# Antibody variants against a PilZ domain-containing protein

The target is a PilZ domain-containing protein from Microbacteriaceae.

Target sequence: MTTTRPDEIRPDKATPTEPLAYPVPFLFDRSAPPRYRLRNASLETLTGIRFSLLGAGSMPVQAPITLGPGETAEIRIHGNDLARSTVLVVRWHRDNGDEYLWRASF

Starting antibody Fv, with heavy (HC) and light (LC) chains each numbered sequentially: VH: EVQLVESGAEVKKPGSSVKVSCKASGYTATDYAIHWVRQAPGQGLEWMGGIIPNIDLAYYAQKFQGRVTITADESTSTAYMELSSLRSEDTAVYYCARATTDPYLYLDVWGQGTTVTVSS VL: QSALTQPASVSGSLGQSVTISCTGTSSDVGRLRYSSWYQQHPGKAPNLMIYETTRASGVSNRFSGSKSGNTASLTISGLQAEDEADYYCSSWGSSASLVFGGGTKLTVL

Co-folded model of the target and the binder:
């Protein structure tokens, strides 16, 4: 699996003529632990959205989800000191079927 | 009060460009998508594109093939639509509209419209 | 030609009911994802009436929306003179595009 820095997405069709980089389309709301919210901040329907943790903490196993433009998902994540110890890995597909990955900090 | 206020009417020559502004007030503008919709005289509504300012990502209808550029300025809560290589059939009222936030697709607040006349 | 098909016009008498249909005719909009209805009076900006089947804030309960298969419907009961306007349906296409129907002119007799 290809990993991407939190504010960067690696398009799989990058070429010399590729337009500007595809920005991460998510906003991650950390304001109400252990309930976190992920919003699809794009105008695309994003599919196959999956979550995993790198580091400490726990969350329930989830089936992949779909988010339409502006829609949100709630994720319950438990742990002490997640901001220093844990990264949320978000995977998804765009309309064209390309797969992307984002590493979100707490 | 939530408002979208557009720039004033424009008269343009064919081949030129027009840039319409859309100033948002009464809400946190960066959280909401802004769409641009035009309406030629006696015709229906036609989507041109939209922008999500939070991630600075714009989307365009294929019909406008690189002629339209949509931008947003967070510091002034203003979105812009620029249409280049104007033709007489671009004569229309140009609306900006705010979408809801979940999803970004229901246009719940509209600007007053900007009339653009392209005269030959 | 729009991928959302609406009748060009409908009419009804004061106090009666009318229904305006909106049918998705392409694979891009065929399930009418995120459908909505807008009312437009002459010289005015459109106004959101219905999103999916929910009335927008401030919209009279005389307006109702429904969906079945590829067709969304706007029903206006107790017709009033002020309901005479153009009505547009909208849906979100799978290729990140907002689509409007061609519009329906409602005449109140």
């Amino acid at each position: 699996m290809t990993t991407t820095r939190p504010d960067e997405i690696r398009p799989d069709k990058a070429t010399p003529t590729e337009p500007l980089a595809y920005p991460v389309p998510f906003l991650f709301d950390r304001s109400a632990p252990p309930r976190y919210r992920l919003r699809n901040a794009s105008l695309e329907t994003l599919t196959g959205i999956r979550f995993s943790l790198l580091g400490a903490g726990s969350m329930p196993v989830q089936a992949p989800i779909t988010l339409g433009p502006g829609e949100t998902a709630e994720i319950r994540i438990h742990g002490n000191d997640l901001a220093r110890s844990t990264v949320l890995v978000v995977r998804w597909h765009r309309d064209n079927g390309d797969e992307y990955l984002w590493r979100a900090s707490f | 009060e939530v408002q979208l206020v557009e720039s004033g009417a424009e008269v343009k020559k064919p081949g030129s460009s027009v840039k319409v502004s859309c100033k948002a007030s009464g809400y946190t503008a960066t959280d909401y998508a802004i769409h641009w919709v035009r309406q030629a005289p006696g015709q229906g509504l036609e989507w041109m594109g939209g922008i999500i300012p939070n991630i600075d990502l714009a989307y365009y209808a294929q019909k406008f093939q690189g002629r339209v550029t949509i931008t947003a300025d967070e510091s002034t809560s203003t979105a812009y639509m620029e249409l280049s290589s104007l033709r007489s059939e671009d004569t229309a009222v140009y609306y900006c509209a705010r979408a809801t936030t979940d999803p970004y697709l229901y246009l719940d607040v509209w600007g007053q419209g900007t009339t653009v006349t392209v005269s030959s | 030609q729009s991928a959302l098909t609406q009748p060009a016009s409908v009419s009804g008498s004061l106090g009666q009911s009318v229904t305006i249909s909106c049918t998705g005719t392409s694979s891009d909009v065929g399930r009418l994802r995120y459908s909505s209805w807008y009312q437009q009076h002459p010289g005015k900006a459109p106004n959101l009436m219905i999103y999916e089947t929910t009335r927008a804030s401030g919209v009279s309960n005389r307006f109702s929306g429904s969906k079945s298969g590829n067709t969304a419907s706007l029903t206006i009961s107790g017709l009033q003179a002020e309901d005479e306007a153009d009505y547009y349906c909208s849906s979100w296409g799978s290729s990140a595009s907002l689509v409007f129907g061609g519009g329906t002119k409602l005449t109140v007799l």

Every structure and binding effect described here comes from prediction, not from measurement.

## HC H35F and HC Y59W

The first variant pairs HC H35F in CDR-H1 with HC Y59W in CDR-H2 and is far less likely to bind, by the model. Both original residues rest against target L43, and HC Y59 also hydrogen-bonds to target E44. Larger rings may crowd this patch, and tryptophan lacks the tyrosine hydroxyl, but the complex is too uncertain to show what either does. The starting design remains the baseline.

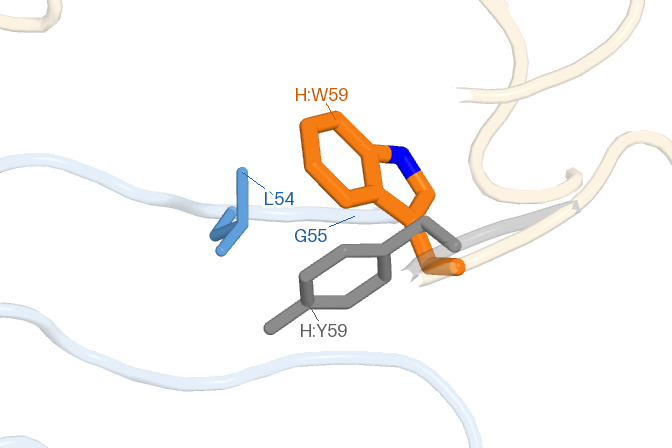
HC Y59W with target L54 and G55, the old binder overlaid on the new pose; close-ups show old side chains in gray, new ones in orange and target residues in blue. Here and below, any dashes link polar atoms that lie close in one sampled model; the discussion ignores those that don't recur across predictions.

## HC A33D

HC A33D, in CDR-H1, gives a much poorer predicted binder. The alanine only grazes target L43, and the aspartate variant cannot be placed reliably. A plausible reason is that a charge beside leucine gives up water without gaining a polar partner.

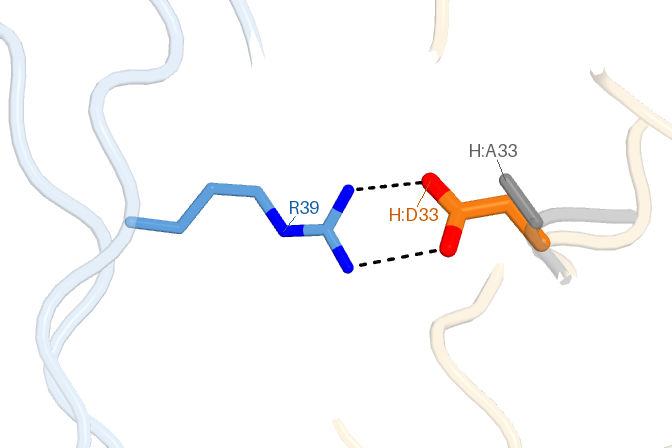
HC A33D with target R39, the old binder overlaid on the new pose.

## LC A96S

With LC A96S in CDR-L3, the antibody is more likely to bind, by the model. The alanine brushes target L43, E44 and D95, whereas serine hydrogen-bonds to target D95 and the backbone of target T45. Its hydroxyl seems to put nearby polar groups to use while adding little bulk. Elsewhere, LC W92 gains a hydrogen bond to target T45, and HC N54 loses contact with target L27. This variant becomes the baseline.

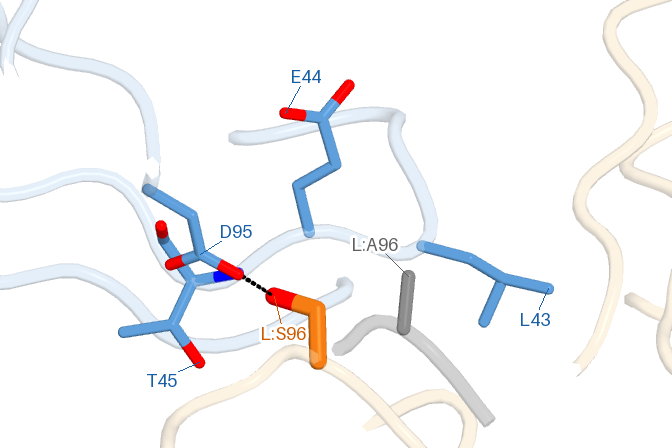
LC A96S with target L43, E44, T45 and D95.

## HC H35W

Introducing HC H35W in CDR-H1 makes a poorer predicted binder, so histidine stays. Both side chains lie against target L43, but the surroundings adjust: HC L57 leaves target P23 and HC Y59 leaves target S42, while HC D102 gains a hydrogen bond to target T72. The larger ring may fit only at the expense of CDR-H2 packing.

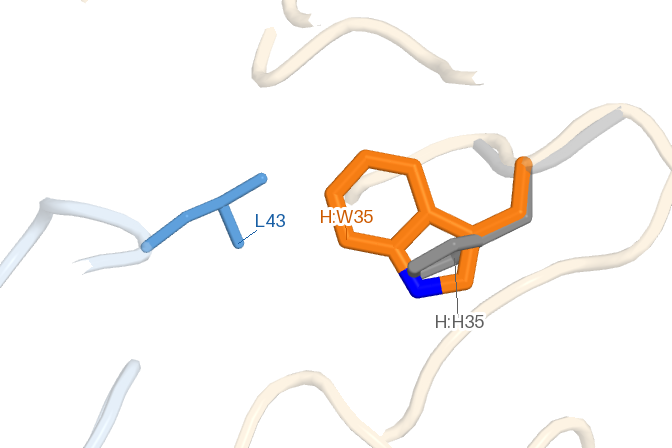
HC H35W with target L43, the old binder superimposed on the new pose.

## HC T101R and LC W92Y

Together, HC T101R in CDR-H3 and LC W92Y in CDR-L3 yield a better predicted binder. HC R101 keeps the backbone hydrogen bond to target R39 and now also packs against it, despite their shared positive charge. LC Y92 retains the contact with target P69 and the hydrogen bond to target T45, and trades packing on target L43 for hydrogen bonds to the backbone of target L43 and T45.

Tyrosine's hydroxyl plausibly suits this exposed loop backbone, and arginine offers more packing surface, but their effects cannot be separated. Among other adjustments, HC N54 regains target L27 and LC S96 loses its bond to the target T45 backbone. Both substitutions join the baseline.

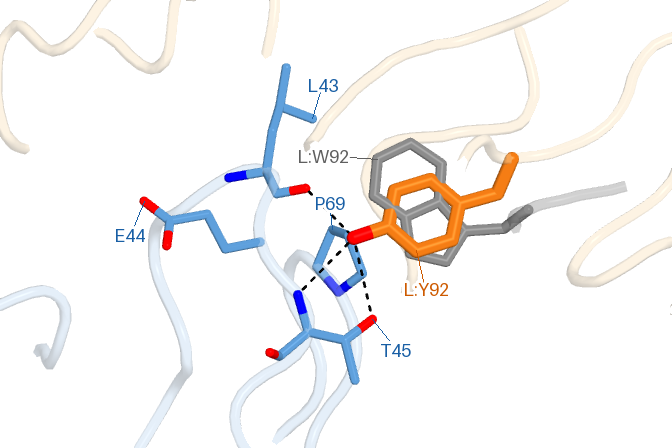
LC W92Y with target L43, E44, T45 and P69.

## HC D102N

The CDR-H3 substitution HC D102N leaves the antibody far less likely to bind, by the model. The aspartate sits against target G70 and E71, so removing its charge might seem to relieve repulsion from the glutamate. Instead, the antibody docks differently, with asparagine hydrogen-bonding to target T45. Aspartate may help hold the loop's shape, although its target contacts do not explain the preference.

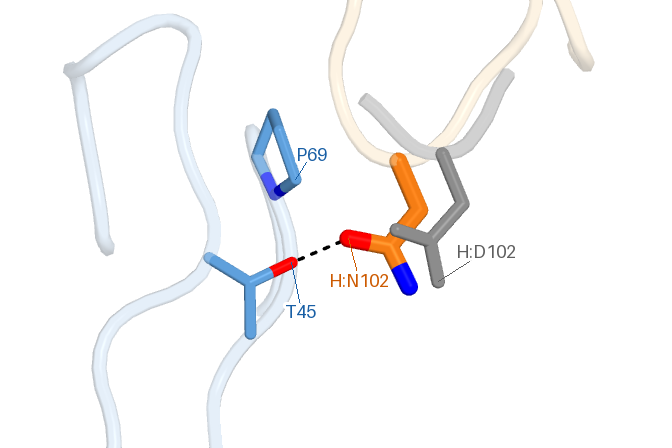
HC D102N with target T45 and P69, the old binder overlaid on the new pose.

## LC R33G

After LC R33G in CDR-L1, the antibody is about as likely to bind as before, by the model. The arginine only skims target T45, and glycine makes no lasting contact. This peripheral side chain appears to contribute little, and the baseline keeps its arginine.

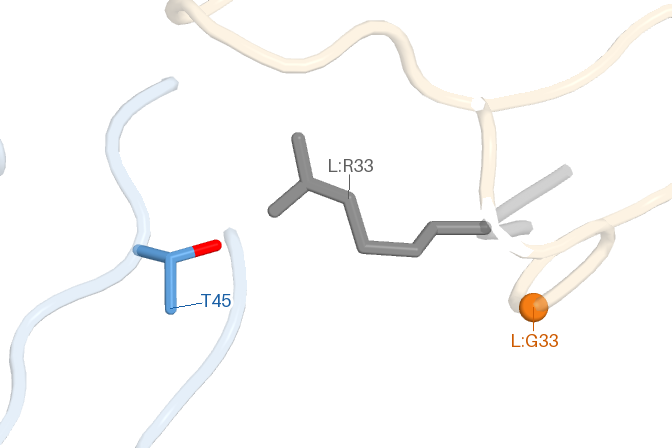
LC R33G with target T45.

## HC I52L

HC I52L, in CDR-H2, produces a comparable predicted binder. Leucine covers target A41, S42 and L43 just as isoleucine does, suggesting that this spot accepts either branching pattern in a hydrophobic side chain of this size. The substitution is not carried forward.

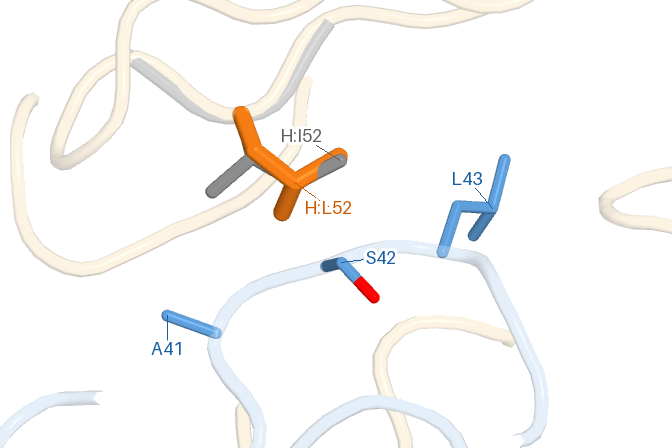
HC I52L with target A41, S42 and L43, the old binder superimposed on the new pose.

## HC Y59I and LC S96D

Combining HC Y59I in CDR-H2 with LC S96D in CDR-L3 gives a far poorer predicted binder. In the baseline, both residues touch target E44, and the tyrosine hydrogen-bonds to it. The variant adopts another pose, with HC I59 against target S42 and L43 and LC D96 lacking a stable partner. Losing the hydrogen bond could be costly, as could bringing a negative charge toward target E44 and D95.

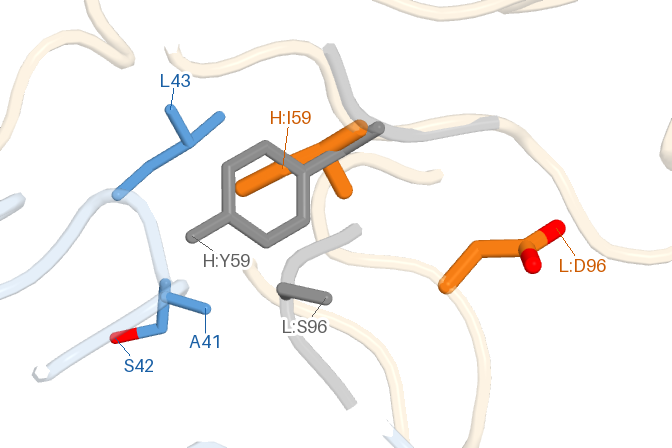
HC Y59I and LC S96D with target A41, S42 and L43, the old binder overlaid on the new pose.

## HC Y104D and LC S96T

A variant carrying HC Y104D in CDR-H3 and LC S96T in CDR-L3 is much less likely to bind, by the model. HC Y104 spans two target loops, touching A41 and S42 on one and P69 and G70 on the other. Aspartate holds the second loop and forms a salt bridge with target R39, but lets go of the first.

LC T96 loses the serine's contacts with target L43 and E44. The hydrogen bonds from HC R101 to target R39 and from LC Y92 to target L43 also disappear. The new salt bridge apparently cannot offset these combined losses.

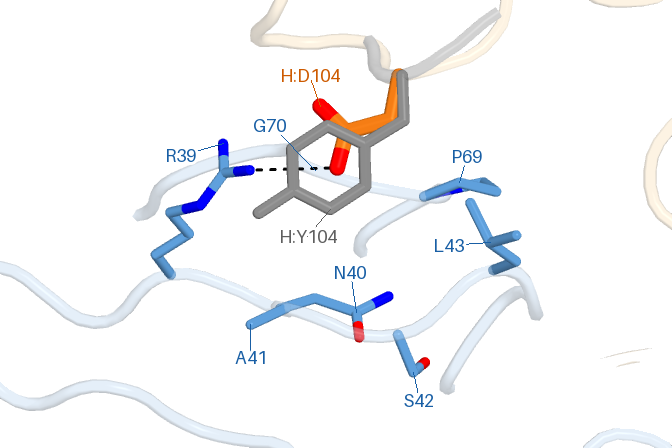
HC Y104D with target R39, N40, A41, S42, L43, P69 and G70.

## LC Y92W and LC S94G

Two CDR-L3 substitutions, LC Y92W and LC S94G, result in a much poorer predicted binder. Tryptophan rests on target T45 and P69 but lacks the tyrosine's hydrogen bonds to target L43 and T45. Glycine removes a glancing contact with target D95. The missing bonds are a reasonable explanation, though glycine could also make the loop too flexible.

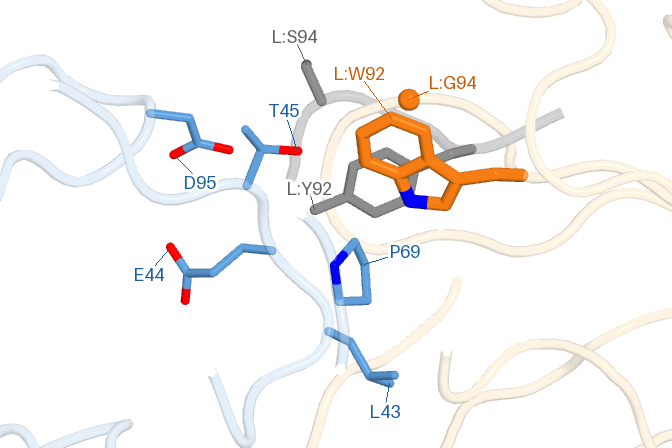
LC Y92W and LC S94G with target L43, E44, T45, P69 and D95.

## HC D102G

With HC D102G alone in CDR-H3, the model rates the antibody far less likely to bind. Packing against target G70 and E71 vanishes, and the antibody settles into a different pose. Since asparagine also changes the pose, the carboxylate itself may support the baseline arrangement, even beside a like charge.

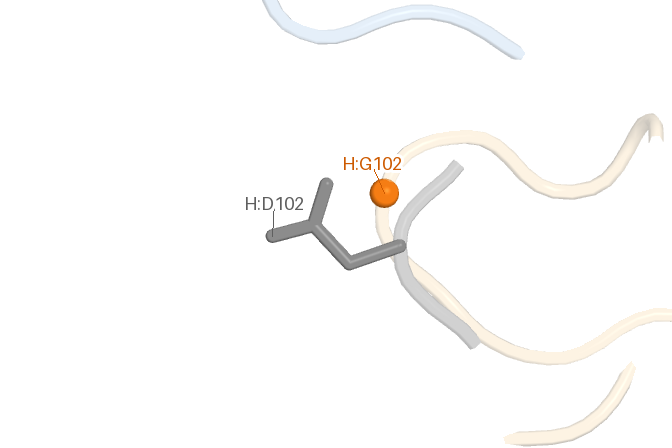
HC D102G, the old binder overlaid on the new pose, with no target residue near enough to draw.

## HC N54E and LC S35V

Pairing HC N54E in CDR-H2 with LC S35V in CDR-L1 makes a better predicted binder. Glutamate lies against target L27, as asparagine does, and neither serine nor valine at LC position 35 touches the target consistently. HC I52 also loses its contact with target A41. These contacts do not account for the gain or reveal which substitution supplies it. Both enter the baseline.

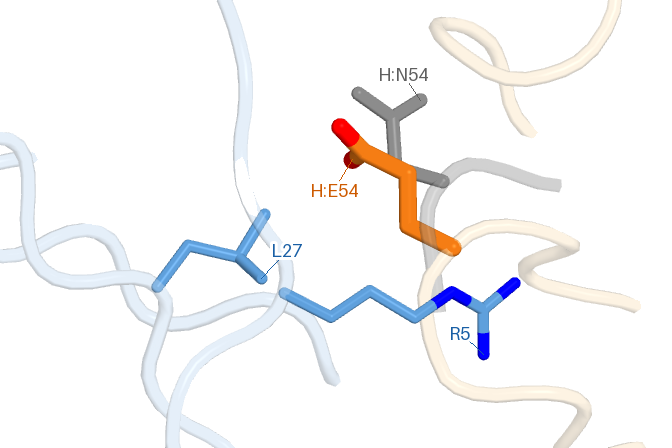
HC N54E with target R5 and L27.

## HC D102G and HC Y104I

Placing HC D102G and HC Y104I together in CDR-H3 gives a far poorer predicted binder. The variant removes both the aspartate beside target G70 and E71 and the ring spanning target A41, S42, P69 and G70, and no dependable complex emerges. HC D102G is already very damaging alone in the preceding baseline, so isoleucine's own effect remains unclear.

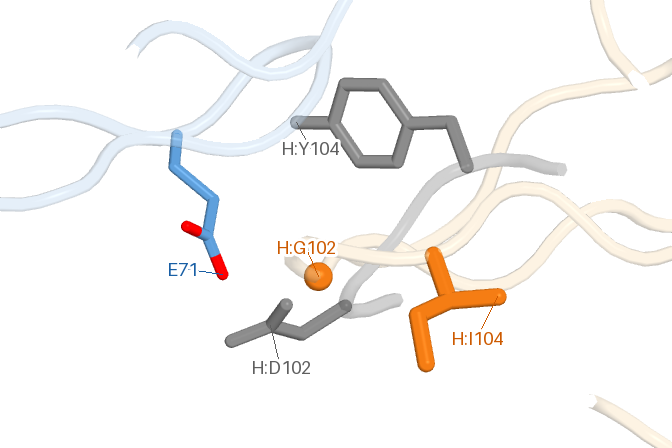
HC Y104I and HC D102G with target E71, the old binder superimposed on the new pose.

## HC R101Y and LC S96G

The antibody with HC R101Y in CDR-H3 and LC S96G in CDR-L3 is much less likely to bind, by the model. In the baseline, HC R101 engages target R39, while LC S96 touches target E44 and hydrogen-bonds to target D95. Neither replacement keeps a consistent contact, the pose shifts, and HC I55 leaves target S42. Releasing two separate attachment points probably outweighs the new packing of HC Y104 on target L43 and LC Y92 on target E44.

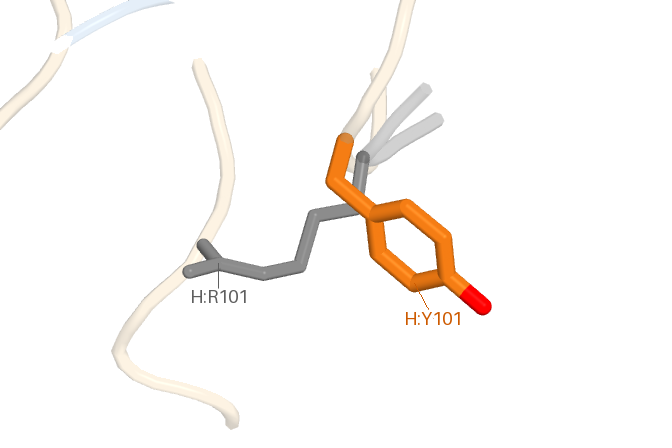
HC R101Y, the old binder overlaid on the new pose, with no target residue near enough to draw.

## The highest-ranked design

The best design carries HC N54E, HC T101R, LC S35V, LC W92Y and LC A96S. It is a far better predicted binder than the start, with a confidently modelled interface.

Final sequence: VH: EVQLVESGAEVKKPGSSVKVSCKASGYTATDYAIHWVRQAPGQGLEWMGGIIPEIDLAYYAQKFQGRVTITADESTSTAYMELSSLRSEDTAVYYCARATRDPYLYLDVWGQGTTVTVSS VL: QSALTQPASVSGSLGQSVTISCTGTSSDVGRLRYVSWYQQHPGKAPNLMIYETTRASGVSNRFSGSKSGNTASLTISGLQAEDEADYYCSSYGSSSSLVFGGGTKLTVL

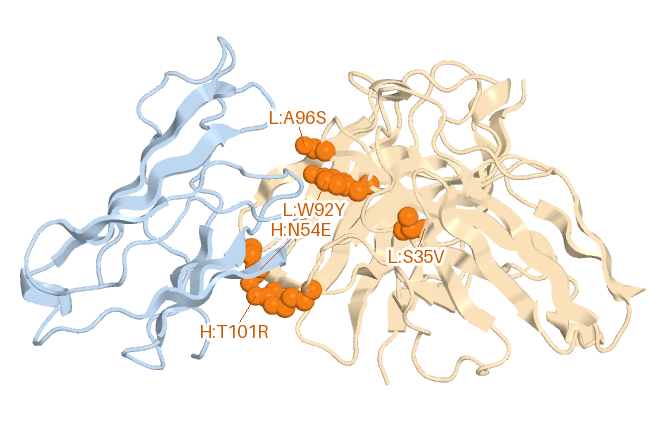
The whole final complex, with the target pale blue, the binder pale orange and side chains that differ from the start as orange spheres.

## What this target wants from a binder

The predictions favor a binder that grips two neighboring target segments, A41 to T45 and P69 to E71. Target L43 gathers HC H35, framework residue HC W47, HC I52 and HC Y59 around it. Histidine is preferred to tryptophan at HC position 35, while isoleucine or leucine serves at HC position 52. The aromatic HC Y104 bridges both segments, with HC L105 against target P69 and LC Y34 hydrogen-bonding to target E71.

Around this core, the favored design uses hydroxyl-bearing residues: HC Y59 for target E44, LC Y92 for target T45 and the adjacent backbone, and the small LC S96 for target D95. Of the retained substitutions, only that serine shows a predicted benefit in isolation. The others, including the long HC R101 alongside target R39, are supported as pairs.

The predictions argue against extra bulk or a new charge beside target L43, and against combinations that strip away the polar contacts. They also favor keeping aspartate at HC position 102: despite its closeness to target E71, both neutral replacements make much poorer predicted binders.